# Fitting a nanobody to the helices of NrdR

An aspartate sits partway along one helix of NrdR's ATP-cone domain, with charged neighbours on one side and greasy ones on the other. That mixed patch, on a transcriptional repressor from *Desulfatibacillum aliphaticivorans*, was the site for this nanobody. All structures and outcomes here were computed, and none was measured.

Target: LVIIKKDGRREVFNGEKVRAGMLRACEKRNISVHVIDEFIEQLERDLRETGEKEVPSHQVGEAIMNKLHELDDVAYVRFASVYREFKHVND

Starting nanobody: EVQLVESGGGLVQAGGSLGLSCSASGLRVSVYRMGWYRQAPGKQREFVARIAIFGTTNYADTVKGRFTISRDNAKNTVYLQMNSLKPEDTAVYYCSSEQSRTNTYWGQGTLVTVSS

Numbering runs sequentially along each chain, with no antibody scheme. At the start, the nanobody's CDR1 lay against target N66, K67, H69 and E70, while its R33 reached over to that aspartate, D46, and to E49. CDR2 covered the hydrophobic patch beside D46, and CDR3 met target E41, Q42 and R45.

A script made each set of swaps on the best nanobody so far, called the reference.

## 1. V31S/Q99R

Per the model, V31S/Q99R lowered binding relative to the starting reference. Binder V31 had rested on target N66 and K67, while Q99 only grazed target Q42. Serine offers less nonpolar surface and arginine adds bulk and charge, but the complex was too uncertain to show which mattered. Neither was kept.

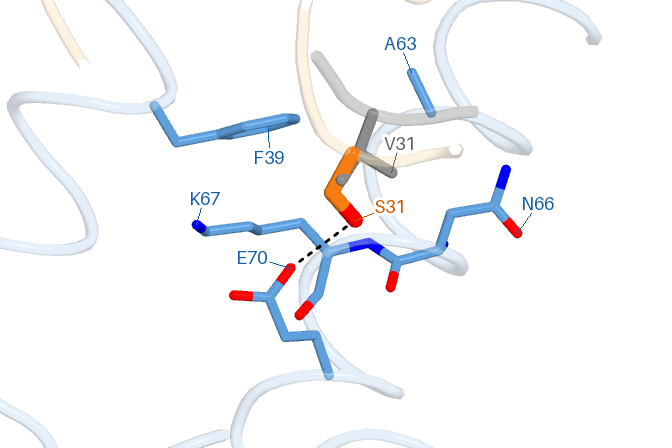
V31S near target N66, K67 and E70, with the old side chain in gray, the new one in orange and target residues in blue. In every panel, a dashed line is a polar contact in that particular model; the text follows the consensus of the predictions, so the two can differ.

## 2. Y32V/R33E

The model said Y32V/R33E greatly weakened the interface, so the reference stood. Binder Y32 had hydrogen-bonded to target K67 and E70, which valine's side chain cannot do. R33 had formed salt bridges with target D46 and E49, where glutamate would probably be repelled. No reliable pose emerged to check either idea.

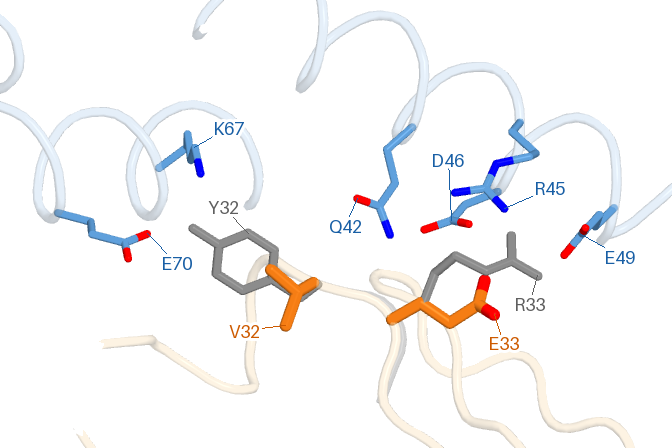
R33E and Y32V with target D46, E49, K67 and E70.

## 3. A52F/R101K

With A52F/R101K, the nanobody ranked above the reference in predicted binding, and took its place. Binder A52 had touched only target D46, whereas phenylalanine spread across D46, E49 and T50. Even acidic residues have carbon stems for a ring to lie on.

In CDR3, lysine gave up R101's salt bridge to target E41, but also eased away from the like-charged target R45. Broader packing, less repulsion or both may have helped.

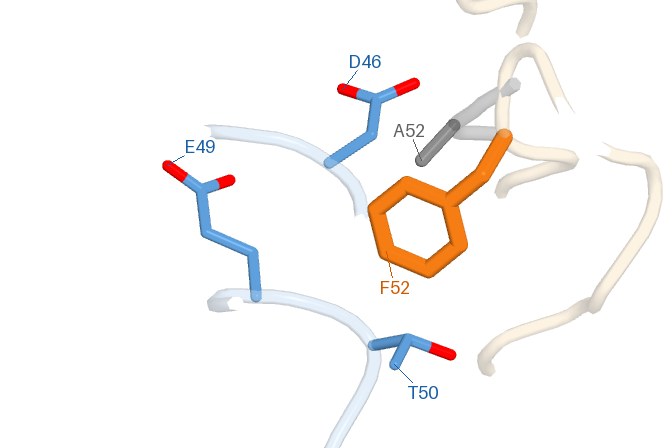
A52F with target D46, E49 and T50.

## 4. V31A/Y32H/F54V

Under V31A/Y32H/F54V, the predicted interface became stronger, and all three swaps were carried forward. Binder Y32 had by now drifted to the fringe of target K67 and E70, and the shorter histidine hydrogen-bonded to E70. A31 packed against K67 and E70 but let go of N66.

V54 kept only target L47 from phenylalanine's broad footprint. Smaller side chains may have let the loops seat better, though no single swap can take the credit.

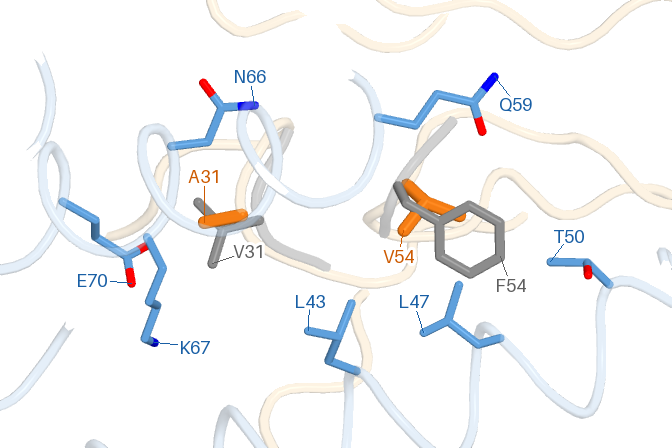
F54V and V31A with target L47, T50, Q59, N66, K67 and E70.

## 5. R28P/S30N/I53L

With R28P/S30N/I53L in place, the nanobody appeared to match the reference in modelled binding, and the swaps were dropped. Proline lost binder R28's contact with target H69 and its backbone hydrogen bond to E70, while N30 added hydrogen bonds to target N66. Leucine did much the same job as I53, packing by target F39 and keeping the backbone bond to D46. Gains and losses may have cancelled.

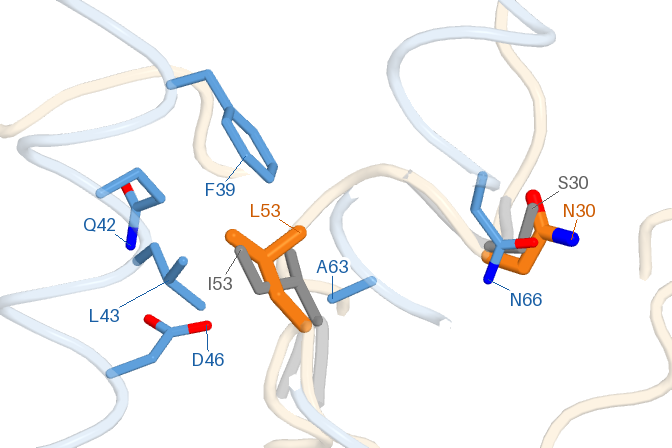
I53L and S30N with target F39, Q42, L43, D46 and N66.

## 6. R33A/S100M

Predicted binding fell sharply after R33A/S100M, leaving the reference unchanged. Alanine could not replace binder R33's salt bridges to target D46 and E49, and binder E98 also lost its pairing with target R45. Methionine lay against target E41, Q42 and R45, where serine had hardly reached, but that packing apparently could not repay the lost charge pairs.

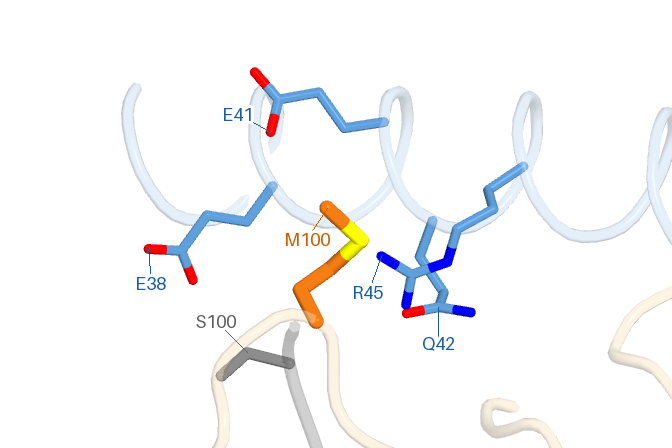
S100M with target E38, E41, Q42 and R45.

## 7. S30G/T57P

The model said S30G/T57P strengthened the interface, making this the new reference. Binder S30 had leaned on target N66. Glycine hydrogen-bonded to it through the backbone instead, and neighbouring A31 traded target E70 for N66. Position 57 had no lasting target contact before or after, so any benefit from proline was presumably indirect, perhaps a stiffer CDR2.

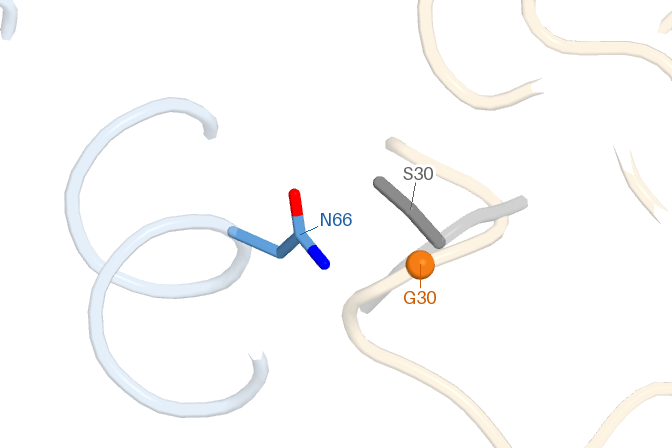
S30G beside target N66.

## 8. G30N/F52R

With G30N/F52R, the nanobody ranked far below the reference as a predicted binder and was set aside. N30 exchanged glycine's backbone bond to target N66 for a side-chain one. R52 touched target D46 and E49 without forming a salt bridge, and both it and binder T56 lost contact with target T50. Asparagine had been tolerated in design 5, so suspicion falls mainly on losing the ring.

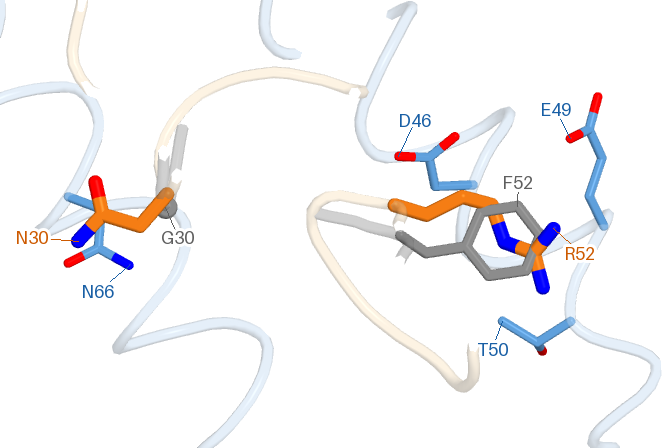
F52R and G30N with target D46, E49, T50 and N66.

## 9. A31L/R33Q/T56I

Under A31L/R33Q/T56I, the modelled interface became much weaker, and nothing was kept. Glutamine offered a neutral hydrogen bond to target E49 in place of R33's salt bridges. L31 extended to target E70 and I56 to target E52 and V55, yet binder R28 lost its hydrogen bonds to H69 and E70. Both the missing charge and crowding in CDR1 could have contributed.

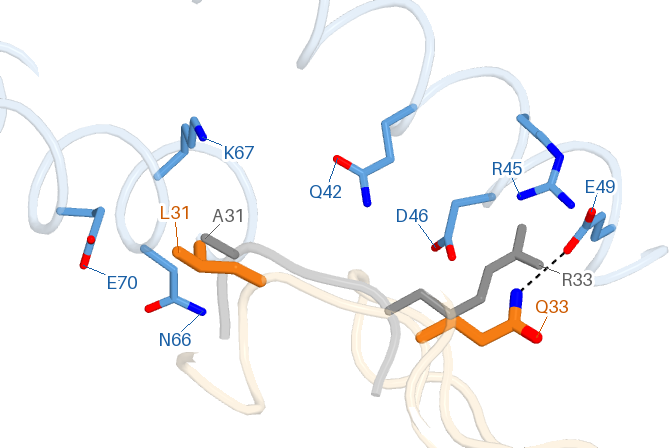
A31L and R33Q with target D46, E49, N66, K67 and E70.

## 10. L27Y/I53V

With L27Y/I53V, predicted binding matched the reference, which stayed in place. Binder position 27 only brushed target E70 with either side chain. V53 no longer reached target F39, Q42 or A63, but held on to L43 and D46, backbone hydrogen bond included. Those retained contacts may be the core of this position's job.

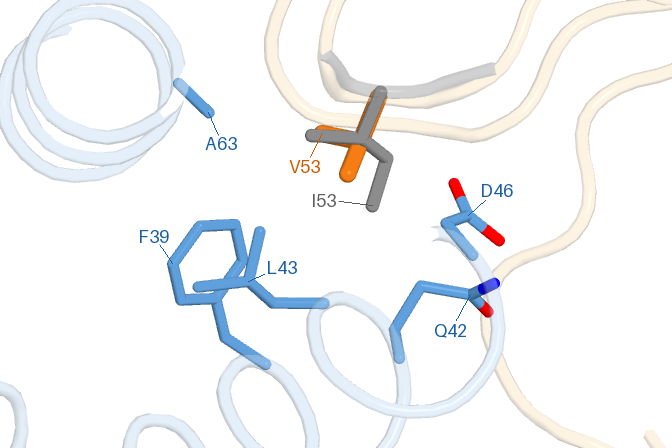
I53V with target F39, Q42, L43, D46 and A63.

## 11. G30I/F52N/I53W

Per the model, binding dropped steeply after G30I/F52N/I53W, and the design was discarded. It had no trustworthy pose, so explanations are guesses. Isoleucine could obstruct the binder's backbone approach to target N66, asparagine lacks the ring that covered target E49 and T50, and tryptophan may be too large for the space by target F39 and L43.

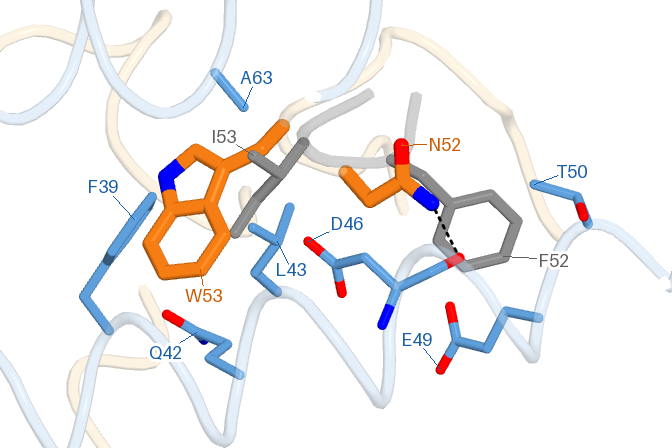
I53W and F52N with target F39, L43, D46, E49 and T50.

## 12. G30S/A31W

The model said G30S/A31W weakened the interface severely, so the reference held. Restoring serine removed the binder's backbone bond to target N66. Tryptophan bonded to N66's backbone and stretched to target E70 and L71, but binder R28 lost its hold on H69 and its backbone bond to E70, gaining a salt bridge to E70 instead. The big ring probably disturbed how CDR1 sat.

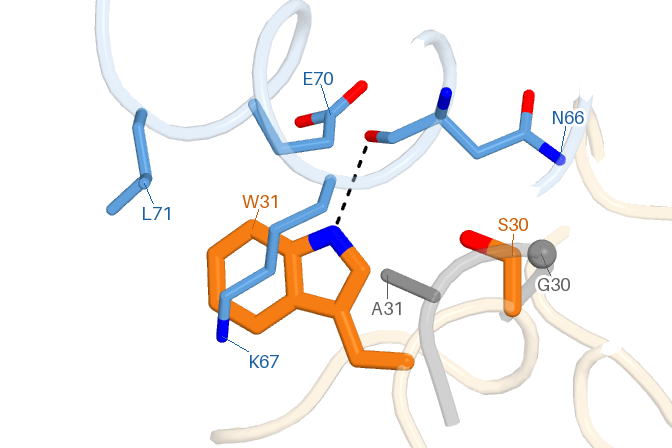
A31W and G30S with target N66, K67, E70 and L71.

## 13. R33G/V54T/K101E

With R33G/V54T/K101E, predicted binding ranked far below the reference, and the swaps went no further. Glycine left target D46 and E49 without their arginine partner. The more polar T54 only skimmed target L47 and Q59, where valine had packed. E101 moved against target R45, but that did not rescue the design.

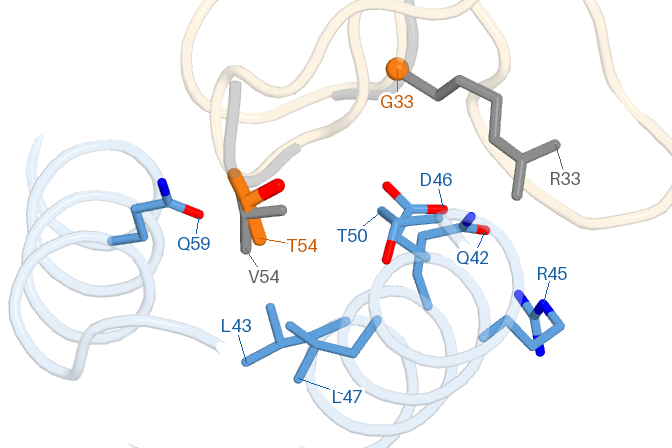
V54T and R33G with target R45, D46, L47 and Q59.

## 14. L27F/A31I/R33N

Under L27F/A31I/R33N, the computed interface became far weaker, and the reference remained. N33 managed a hydrogen bond to target D46 but no salt bridge, and F27 stayed peripheral. I31 added contact with target E70, while binder R28, G30 and H32 lost hydrogen bonds to target H69, N66 and E70, respectively. As in design 9, bulk at 31 came together with lost charge at 33, so the blame cannot be divided.

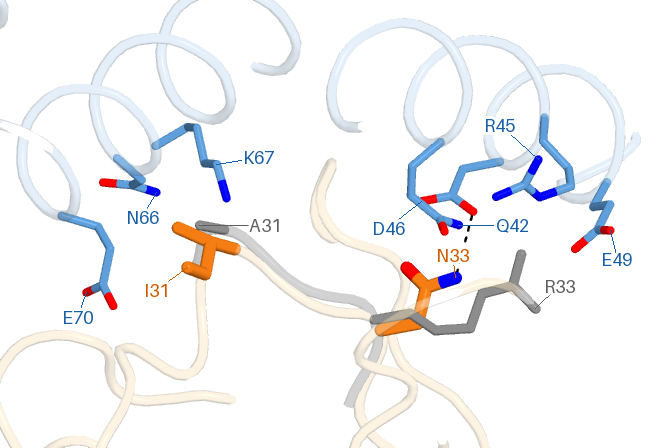
A31I and R33N with target D46, E49, N66, K67 and E70.

## 15. H32D/I53L/E98L

With H32D/I53L/E98L in place, the nanobody was predicted to underperform the reference badly and was not kept. Binder H32 had hydrogen-bonded to target E70, whereas aspartate made no steady contact, plausibly repelled by that acid. L53 preserved most of isoleucine's contacts, as in design 5, and position 98 was marginal before and after. That makes H32D the leading suspect.

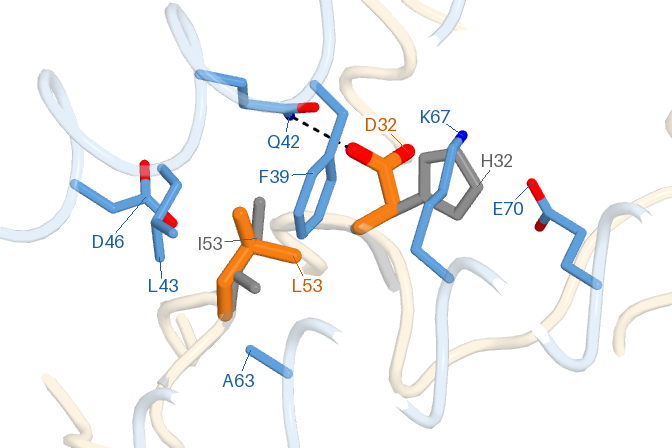
I53L and H32D with target F39, L43, D46, K67 and E70.

## 16. I53E/T56E

Modelled binding went down after I53E/T56E, so both swaps were dropped. Each put a negative charge beside another: binder E53 by target D46, and binder E56 by target E52. E53 also gave up the hydrophobic contacts with target F39, L43 and A63 and the backbone bond to D46. Repulsion and lost packing both fit the result.

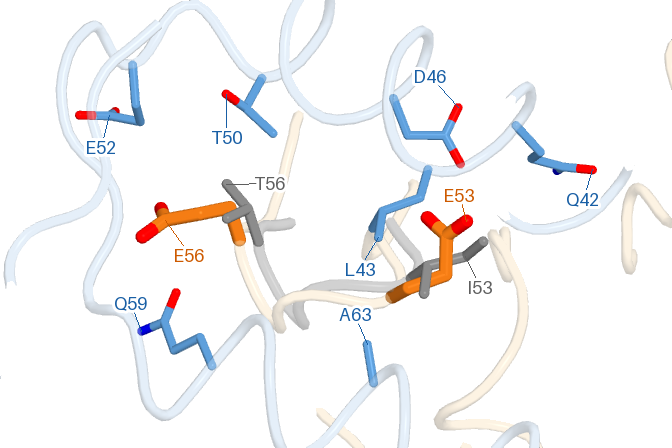
I53E and T56E with target L43, D46, T50, E52 and A63.

## 17. R28E/K101E

The model said R28E/K101E left the interface about as strong as before, and the reference was retained. Despite its reversed charge, binder E28 reproduced arginine's hydrogen bond to target H69 and backbone bond to E70. E101 formed a salt bridge with target R45, with no net gain. Neither position seemed to need a positive charge, though opposing effects could have been hidden.

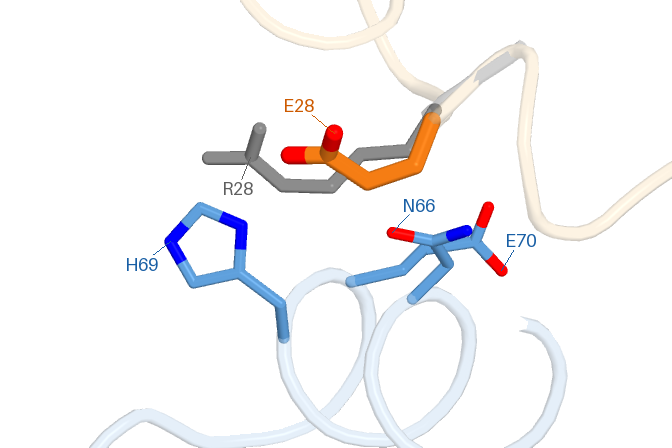
R28E with target N66, H69 and E70.

## 18. F52M/T56S

With F52M/T56S, the nanobody ranked below the reference in predicted binding, and neither swap was adopted. Binder M52 still lay on target D46, E49 and T50, and S56 still touched T50, so the contacts do not explain the drop. A flexible chain may cover this surface less well than a flat ring, or threonine's methyl group may have mattered.

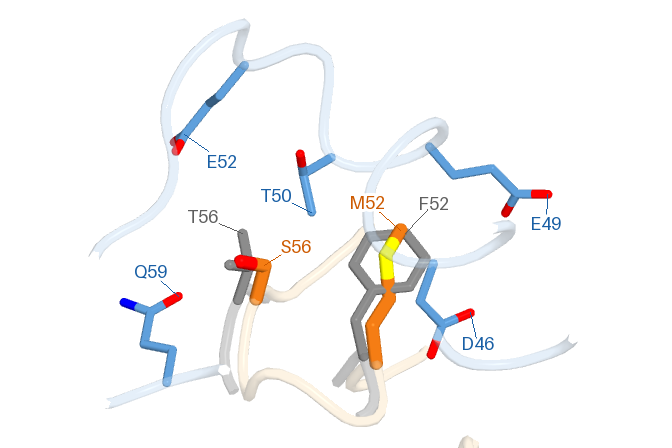
F52M and T56S with target D46, E49, T50 and E52.

## 19. G30H/A31Y/E98Q

Under G30H/A31Y/E98Q, the predicted interface became much weaker, and the design was rejected. The model found no dependable pose. Binder G30 and A31 had sat close against target N66 and K67, where rings may simply not fit. E98 had only grazed target Q42 and R45, making its swap a less likely cause.

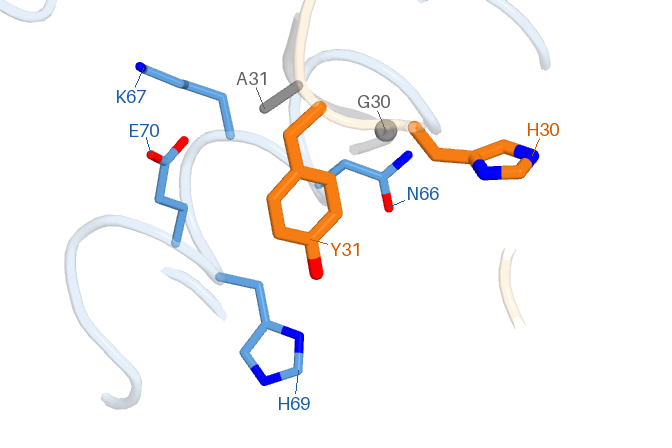
A31Y and G30H with target N66, K67, H69 and E70.

## What this target wants

The best nanobody overall was design 7, which carried S30G/V31A/Y32H/A52F/F54V/T57P/R101K. Its modelled interface was confident, and its predicted binding was far better than the starting design's.

Final nanobody: EVQLVESGGGLVQAGGSLGLSCSASGLRVGAHRMGWYRQAPGKQREFVARIFIVGTPNYADTVKGRFTISRDNAKNTVYLQMNSLKPEDTAVYYCSSEQSKTNTYWGQGTLVTVSS

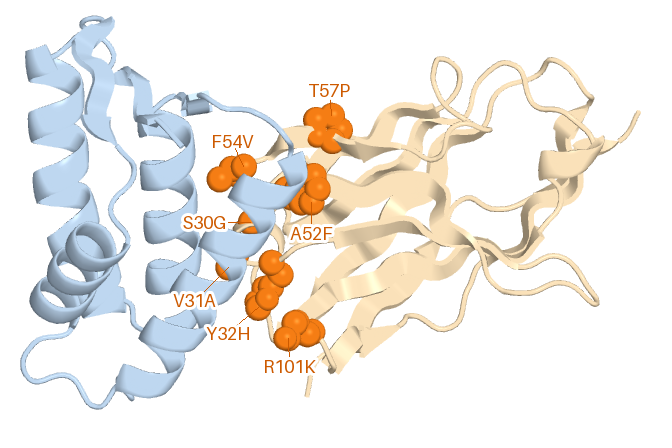
The whole final complex, with the target in pale blue, the nanobody in pale orange and side chains that differ from the start as orange spheres.

The predictions favored arginine at binder position 33, paired with target D46 and E49. Every design that replaced it fared far worse, although each carried other swaps too. Beside it, they favored a flat aromatic at 52 across target D46, E49 and T50, and a medium-sized aliphatic residue at 53 against target L43, with its backbone bonded to D46. Valine at 54 and threonine at 56 completed the CDR2 contact, on target L47 and T50.

Along the helix bearing target N66 to E70, the model preferred a close approach: glycine at binder position 30, alanine at 31 and a hydrogen-bonding histidine at 32. Positions 27, 28 and 101 appeared more forgiving.

The predictions argued against bulk at 31, loss of the charge at 33 or the ring at 52, and acids at 32, 33, 53 or 56, all of which face acidic target residues.